The target is GrpE from Lactobacillales, a nucleotide exchange factor for the chaperone DnaK; the sequence used here may cover just one domain. The site combines a polar helical face with neighboring strands and loops. The binder is a nanobody, numbered sequentially along its chain rather than by an antibody scheme. All structures and outcomes are computed, so any statement about binding is a prediction from a modeled interface.

Target sequence: ISNIQKRNAKERQDAAKYRSQSLAQNLLNVIDNLERAIASPSESEDAQNLKKGIEMVYESFLYALKEEGIEEIDALDQPFDPTLHHAVQTVPVEEGQEADLVVQVYQKGYKLKDRVLRPAMVIVSQ

Starting nanobody: QVQLVESGGGLVQAGGSLRLSCAASGSKLSIYATGWYRQAPGKQRELVAAIASNGGTIYADSVKGRFTLSRDNAKNTVYLQMNSLKPEDTAVYYCNVNTDRPYWGQGTQVTVSS

Co-folded model of the target and the binder:
């Protein structure tokens, strides 16, 4: 098999494996907006009931994404990994705490199978 | 593929203001964390400010209260408003976005004279 034929076969495999990548990237804003709506304070019973409905939509959406291989990147309390995490701030290591750990996730990251769609935006101990 | 173009740098007297812009093509900034970093001669590149997809912002302690980061999603552009500039703010300022990999602009020089 020629090098051109091997390359073409791999490109077809990757295209099939990652066909949802562009859609998944565009849907990350939907995840972010749902999370913002859920995080908003609500005091009235009507607002609390609506928020509960939004939470159900959010969970159903995440489930559908997971079935397509789209998952949140593990970040909080993990060792910092520059291939998965985007460190935007460091904080001093507290007594009894290890250095180079993700201590806060400011924005969730997502991957499609083994491809990073968006790294997690994190704060790292140092 | 992703391209970041910084503008708005220049020479300004201490106490003055500048507004940096970073226009992006090849990717939507609104779905990623976008930030400004700076590098002074002989120093390591350091974070100045970052904005998350939801609009939340983080600032370096040295610029809090003086710099404001904002994003215009329609123009796919982030802005750094720099007020009360000090000579210590002199550096090359770089725009950054991390998608599946880090992308950097070419940098724009900011020089604050005393």
């Amino acid at each position: 098999i020629s090098n051109i034929q091997k390359r073409n076969a791999k490109e077809r495999q990757d295209a099939a494996k990652y066909r949802s990548q562009s859609l998944a990237q565009n849907l990350l804003n939907v995840i972010d907006n749902l999370e913002r709506a859920i995080a908003s304070p609500s005091e009235s019973e009507d607002a609390q009931n609506l928020k509960k409905g939004i939470e159900m939509v959010y969970e159903s959406f995440l489930y559908a994404l997971k079935e397509e291989g789209i998952e949140e990147i593990d970040a909080l309390d993990q060792p910092f990994d520059p291939t998965l995490h985007h460190a935007v701030q460091t904080v001093p290591v507290e007594e009894g705490q290890e250095a180079d750990l993700v201590v806060q996730v400011y924005q969730k990251g997502y991957k499609l199978k083994d491809r990073v769609l968006r790294p997690a935006m994190v704060i790292v101990s140092q | 593929q992703v391209q970041l173009v910084e503008s708005g740098g220049g020479l300004v007297q201490a106490g003055g203001s500048l507004r940096l812009s970073c226009a992006a093509s090849g990717s939507k900034l609104s779905i990623y964390a976008t930030g400004w970093y700076r590098q002074a001669p002989g120093k390591q590149r350091e974070l100045v400010a970052a904005i998350a997809s939801n609009g939340g912002t983080i600032y370096a302690d040295s610029v809090k209260g003086r710099f404001t980061l904002s994003r215009d999603n329609a123009k796919n552009t982030v802005y750094l408003q720099m007020n009360s500039l000090k000579p210590e703010d002199t550096a090359v300022y770089y725009c950054n976005v991390n998608t599946d990999r880090p992308y950097w602009g070419q940098g724009t020089q900011v020089t604050v004279s005393s």

Each mutant is made from the best design so far and compared with it. Every change is in the nanobody.

What do I31L and Y32R do in CDR1? I31 rests on target Q25 and hydrogen-bonds through its backbone to target R118, against which Y32 packs.

Result: The calculation strongly disfavors the mutant and finds no reliable pose. An arginine beside target R118 may be repelled, though I31L could also contribute.

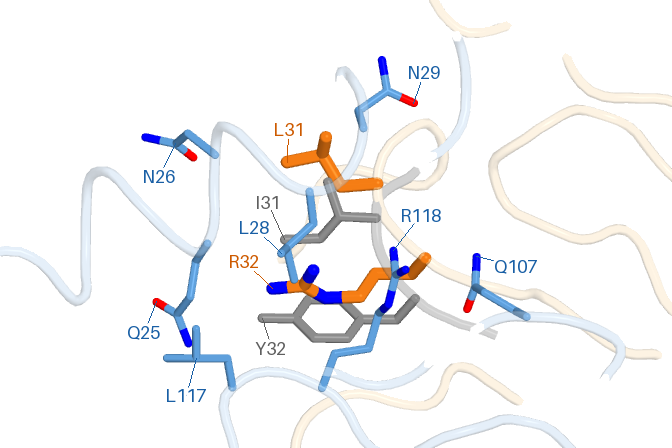
I31L and Y32R near target Q25 and R118, with old side chains gray, new ones orange and target residues blue. Dashes in these pictures mark polar contacts in a single prediction; a bond that most other predictions lack is treated as absent in the text.

How does the design respond to K28P in CDR1 and G56R in CDR2? K28 only grazes target N26, and G56 target Y106.

Result: The calculation is indifferent, and the starting design stays. R56 packs against target Y106, while P28 makes no lasting contact and I31 leaves target Q25. Gains and losses may cancel.

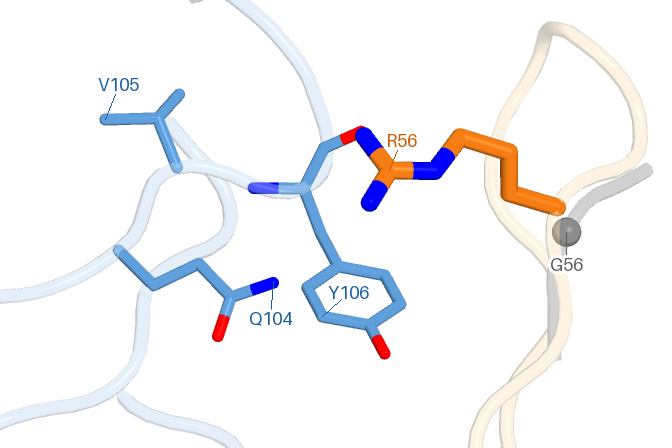
G56R beside target Q104, V105 and Y106.

What happens with Y32K and T57V? Y32 lies against target R118, and T57 in CDR2 has a backbone hydrogen bond to target Y106.

Result: This pair is strongly disfavored, with no dependable pose. As with arginine, a positive charge at 32 plausibly suits target R118 poorly, but T57V is not tested alone.

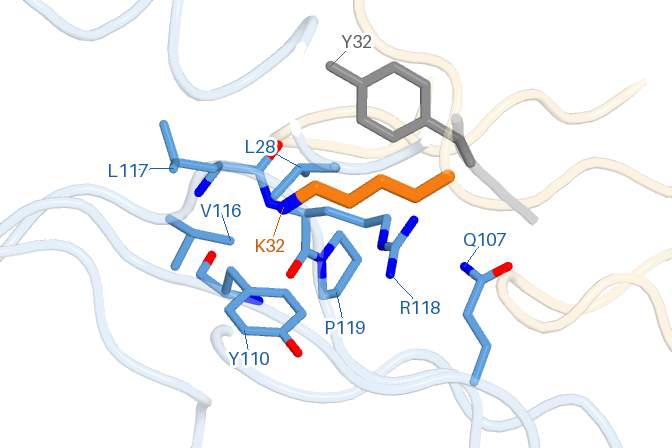
Y32K laid onto the earlier design's pose, near target L28, Q107 and R118.

What comes of A50Y and A52L in CDR2? A50 touches target V88, and A52 touches target Y106 and M121.

Result: The calculation favors the mutant, and both changes carry forward. Y50 packs on target H86, V88 and M121 and hydrogen-bonds to H86, while L52 meets target Q107. Framework Y37 gains a hydrogen bond to the target's V88 backbone. The larger side chains probably fill space the alanines leave open.

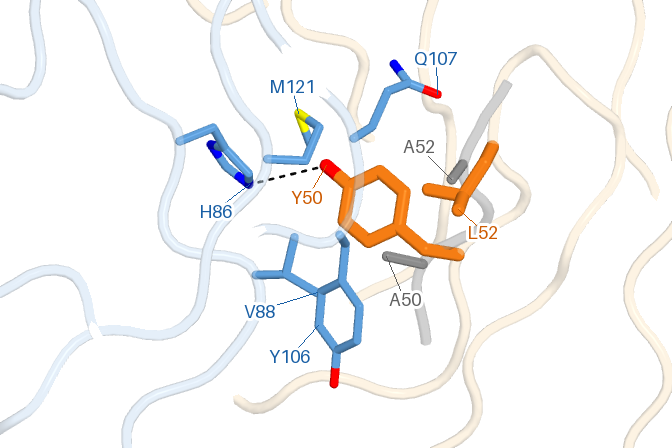
A50Y and A52L with target H86, V88, Y106, Q107 and M121.

How do Y50R and D100G fare? Y50 covers target H86, V88 and M121, while D100 in CDR3 brushes target V116.

Result: Strongly disfavored, the mutant yields no trustworthy pose. A charge may fit badly on this largely nonpolar patch, and glycine may loosen CDR3.

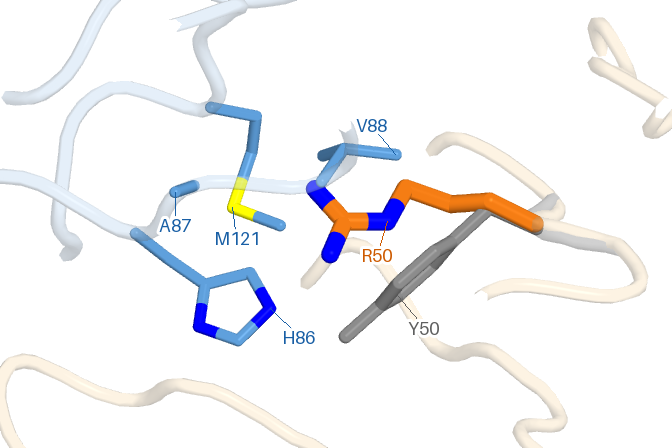
Y50R laid onto the earlier design's pose, near target H86, V88 and M121.

What is the effect of S53G in CDR2 with T99I in CDR3? The S53 hydroxyl hydrogen-bonds to target D32, Q107 and R118. T99 skims target V116 through P119.

Result: The calculation disfavors it. G53 keeps only a backbone bond to target Q107, and I99 remains peripheral. Losing the hydroxyl's bonds is the likelier cost.

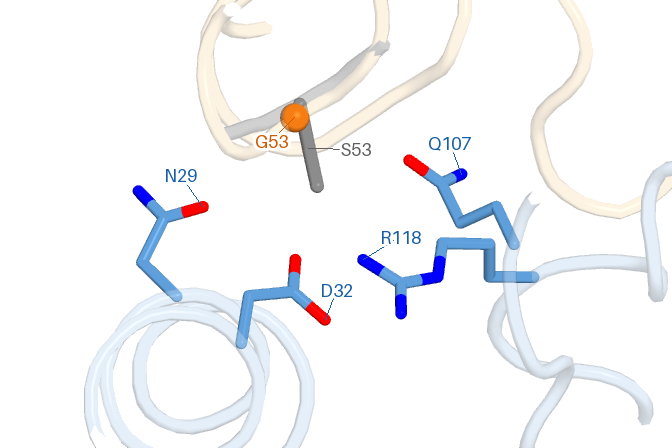
S53G among target N29, D32, Q107 and R118.

What follows from N54A in CDR2 and N98V in CDR3? N54 packs on target R36 and shares a backbone hydrogen bond with it. N98 hydrogen-bonds to target H86 and touches target P119.

Result: This mutant is favored and becomes the best design so far. A54 keeps the backbone bond and nestles against target D32, N33 and R36, while V98 packs on target H86, P119 and M121. I31 shifts from target Q25 and R118 to N26 and N29. Alanine may let the helix sit closer, and valine likely suits its nonpolar neighbors.

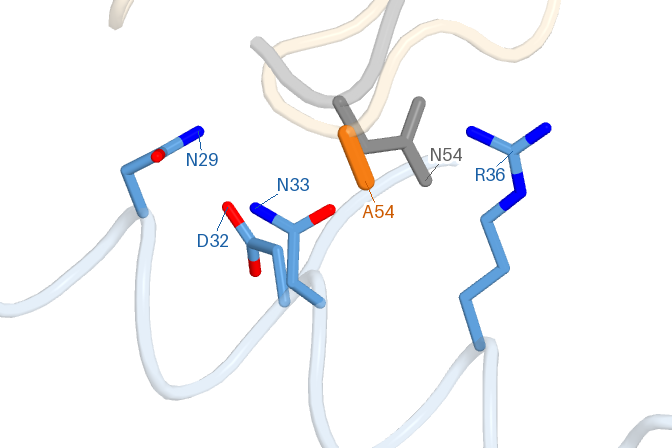
N54A beside target N29, D32, N33 and R36.

What about G55D in CDR2 and T99Y? G55 is in faint contact with target R36, and T99 with target L117 through P119.

Result: The pair is disfavored. Y99 packs on and hydrogen-bonds to target Q25, whereas D55 forms no salt bridge with target R36. The contacts do not explain the decline.

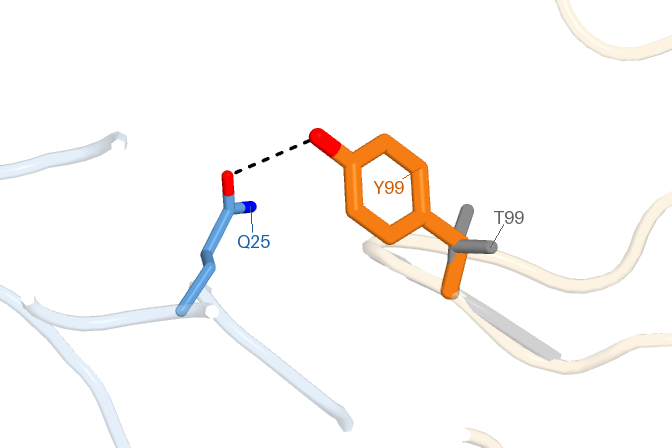
T99Y with target Q25.

How does the calculation treat Y50D and D100H? Y50 now rests on target V88 and M121. D100 lightly touches target Q25 and V116 through P119.

Result: It strongly disfavors them. D50 hardly reaches either partner, Y37 loses its bond to target V88, and H100 stays marginal. Replacing the ring with a short acid probably leaves the patch uncovered, though losing D100 may matter too.

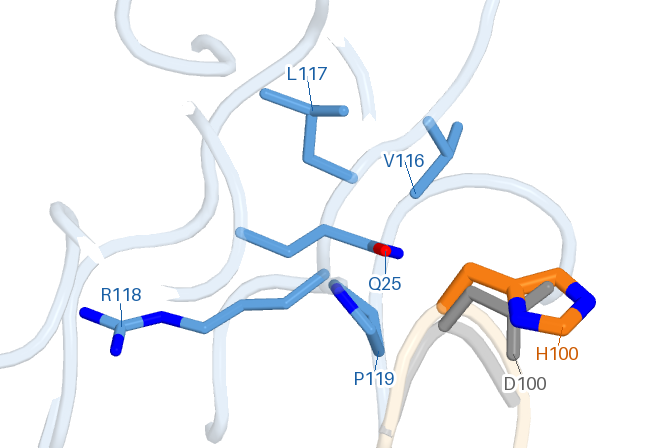
D100H near target Q25, V116 and R118.

What do S53T and I58T bring to CDR2? S53 hydrogen-bonds to target N29 and D32, and through its backbone to target Q107. I58 lies on target Y106.

Result: The mutant is disfavored. T53 bonds to target D32 and Q107 but loses N29, while T58 still touches target Y106. The added methyl at 53 may disturb a close fit, or threonine may cover the aromatic ring less well than isoleucine.

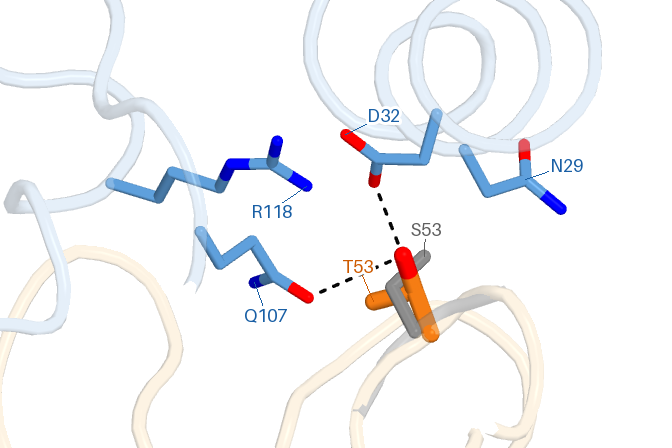
S53T among target N29, D32, Q107 and R118.

What happens with A33D in CDR1 and S53D? A33 grazes target Q107 and M121, while S53 bonds to target N29, D32 and Q107.

Result: The calculation disfavors these changes. D33 hydrogen-bonds to target Q107 and packs on target M121, but D53 sits close to target D32. Repulsion between those two acids is a likely cost.

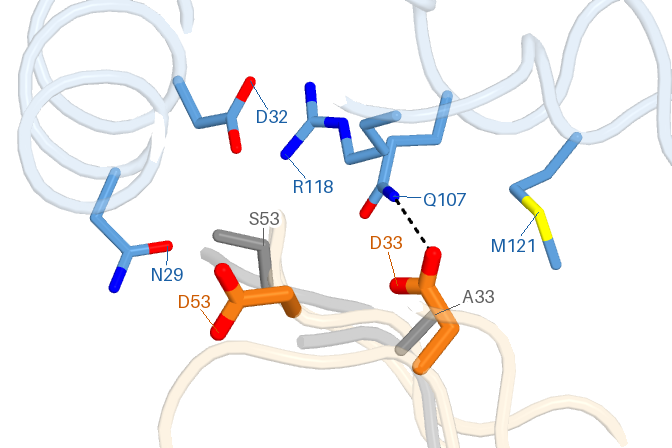
S53D and A33D near target D32, Q107 and M121.

How do Y50G and V98D compare with the best design so far? Y50 packs on target V88 and M121, and V98 on target H86, P119 and M121.

Result: They are strongly disfavored. G50 makes no stable contact, and D98 hydrogen-bonds to target H86 but loses M121. The framework also loses contacts with target V88 and Q89. Both changes remove nonpolar surface, which probably undermines this side of the interface.

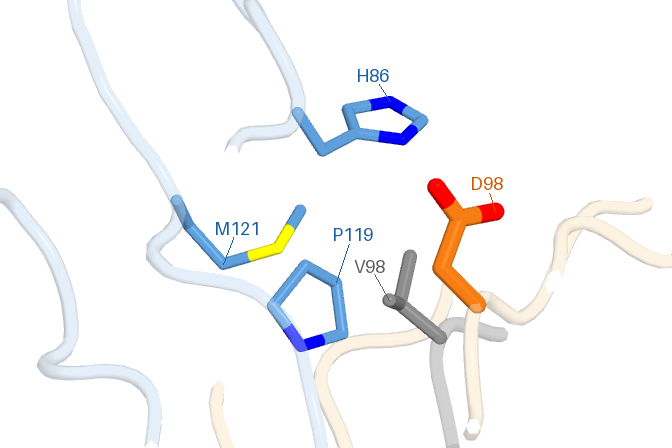
V98D with target H86, P119 and M121.

What comes of I58V and D100R? I58 contacts target Y106, and D100 lies at the fringe near target R118.

Result: The calculation strongly disfavors the mutant and settles on no convincing pose. An acid at 100 may complement target R118 at a distance, which would fit the glycine and histidine mutants too. Each has a second change, however.

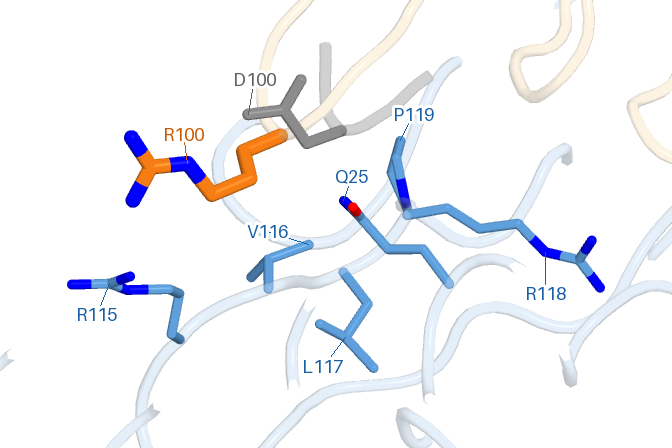
D100R near target Q25, R115 and R118.

What do S30R and T34S do in CDR1? S30 just brushes target N29, and T34 has no regular target contact.

Result: The pair is favored and carries forward. R30 packs on target N29, while S34 stays clear of the target. Y32 gains packing on target Q25 and L28 and a hydrogen bond to the Q25 backbone, as I31 leaves the helix and Y50 leaves target M121. The loop seems to reseat, and either change could be responsible.

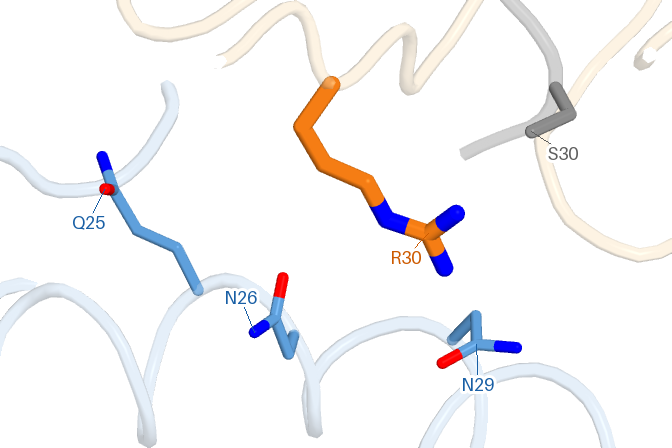
S30R, with the old binder laid onto the new pose, near target Q25, N26 and N29.

What is the effect of A54N and V98N, which restore the starting residues? A54 touches target D32, N33 and R36, and V98 touches target H86, P119 and M121.

Result: The reversal is disfavored. N54 loses target N33, N98 loses target P119, and P102 in CDR3 leaves target H86. This supports the alanine and valine as a pair without separating their roles.

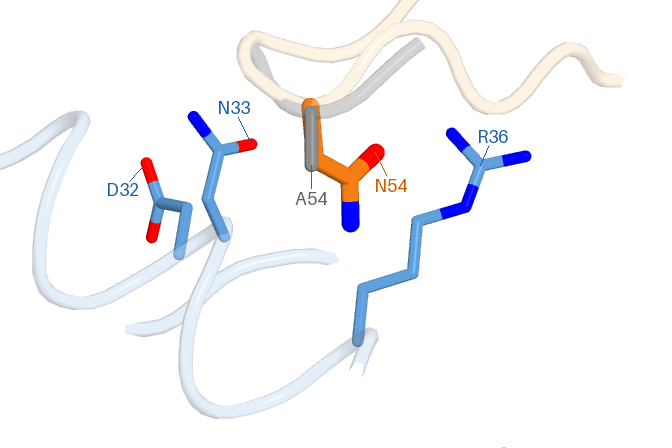
A54N beside target D32, N33 and R36.

How do R30K and Y32F fare? R30 leans on target N29. Y32 packs on target Q25, L28 and R118 and hydrogen-bonds to the Q25 backbone.

Result: The calculation has no preference, so neither change is kept. K30 only skims the helix, and F32 retains the packing without the hydroxyl's bond. The ring appears to matter more than its hydroxyl.

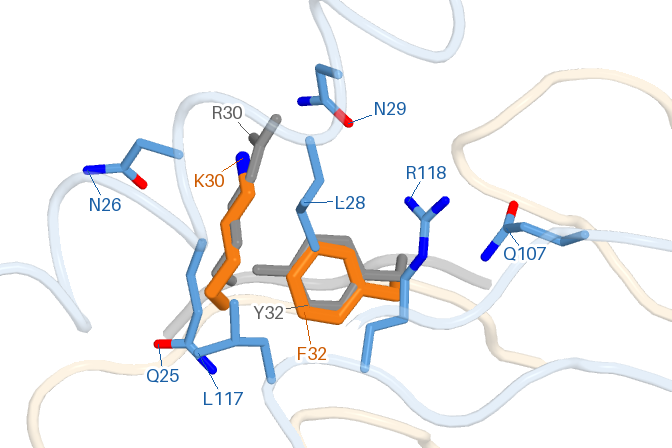
Y32F and R30K near target Q25, L28, N29 and R118.

The best design overall carries S30R, T34S, A50Y, A52L, N54A and N98V. The calculation strongly favors it over the start, and its predicted interface is confident.

Final nanobody: QVQLVESGGGLVQAGGSLRLSCAASGSKLRIYASGWYRQAPGKQRELVAYILSAGGTIYADSVKGRFTLSRDNAKNTVYLQMNSLKPEDTAVYYCNVVTDRPYWGQGTQVTVSS

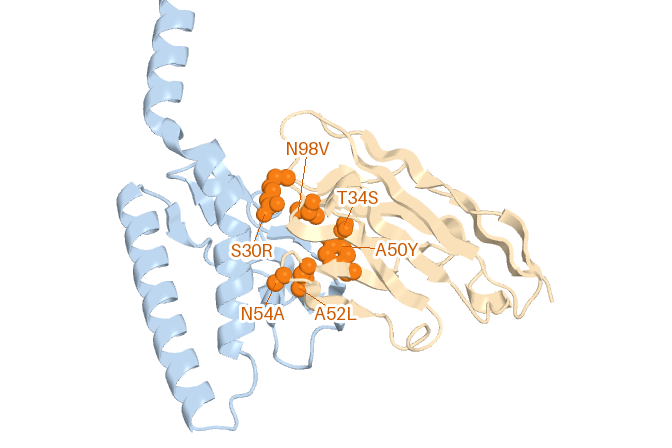
The final complex, target pale blue and binder pale orange, with side chains that differ from the start as orange spheres.

What does this target want from a binder? Since changes come in pairs, single-position lessons are inferences. On the strands and loops, the predictions favor nonpolar cover: Y50 over target V88, L52 and I58 against target Y106, and V98 on target H86, P119 and M121. Framework Y37 and L47 support this patch, and N96 hydrogen-bonds to target H86.

Along the helix, they favor an aromatic ring at binder position 32 against target Q25, L28 and R118, serine at 53 bonding to target D32, and a small alanine at 54 beside target N33 and R36. Arginine and lysine both appear acceptable at 30.

The predictions argue against a positive charge at binder position 32, an acid at 53, and glycine or a charge at 50. They also favor leaving T99 and D100 alone, although both make little direct contact.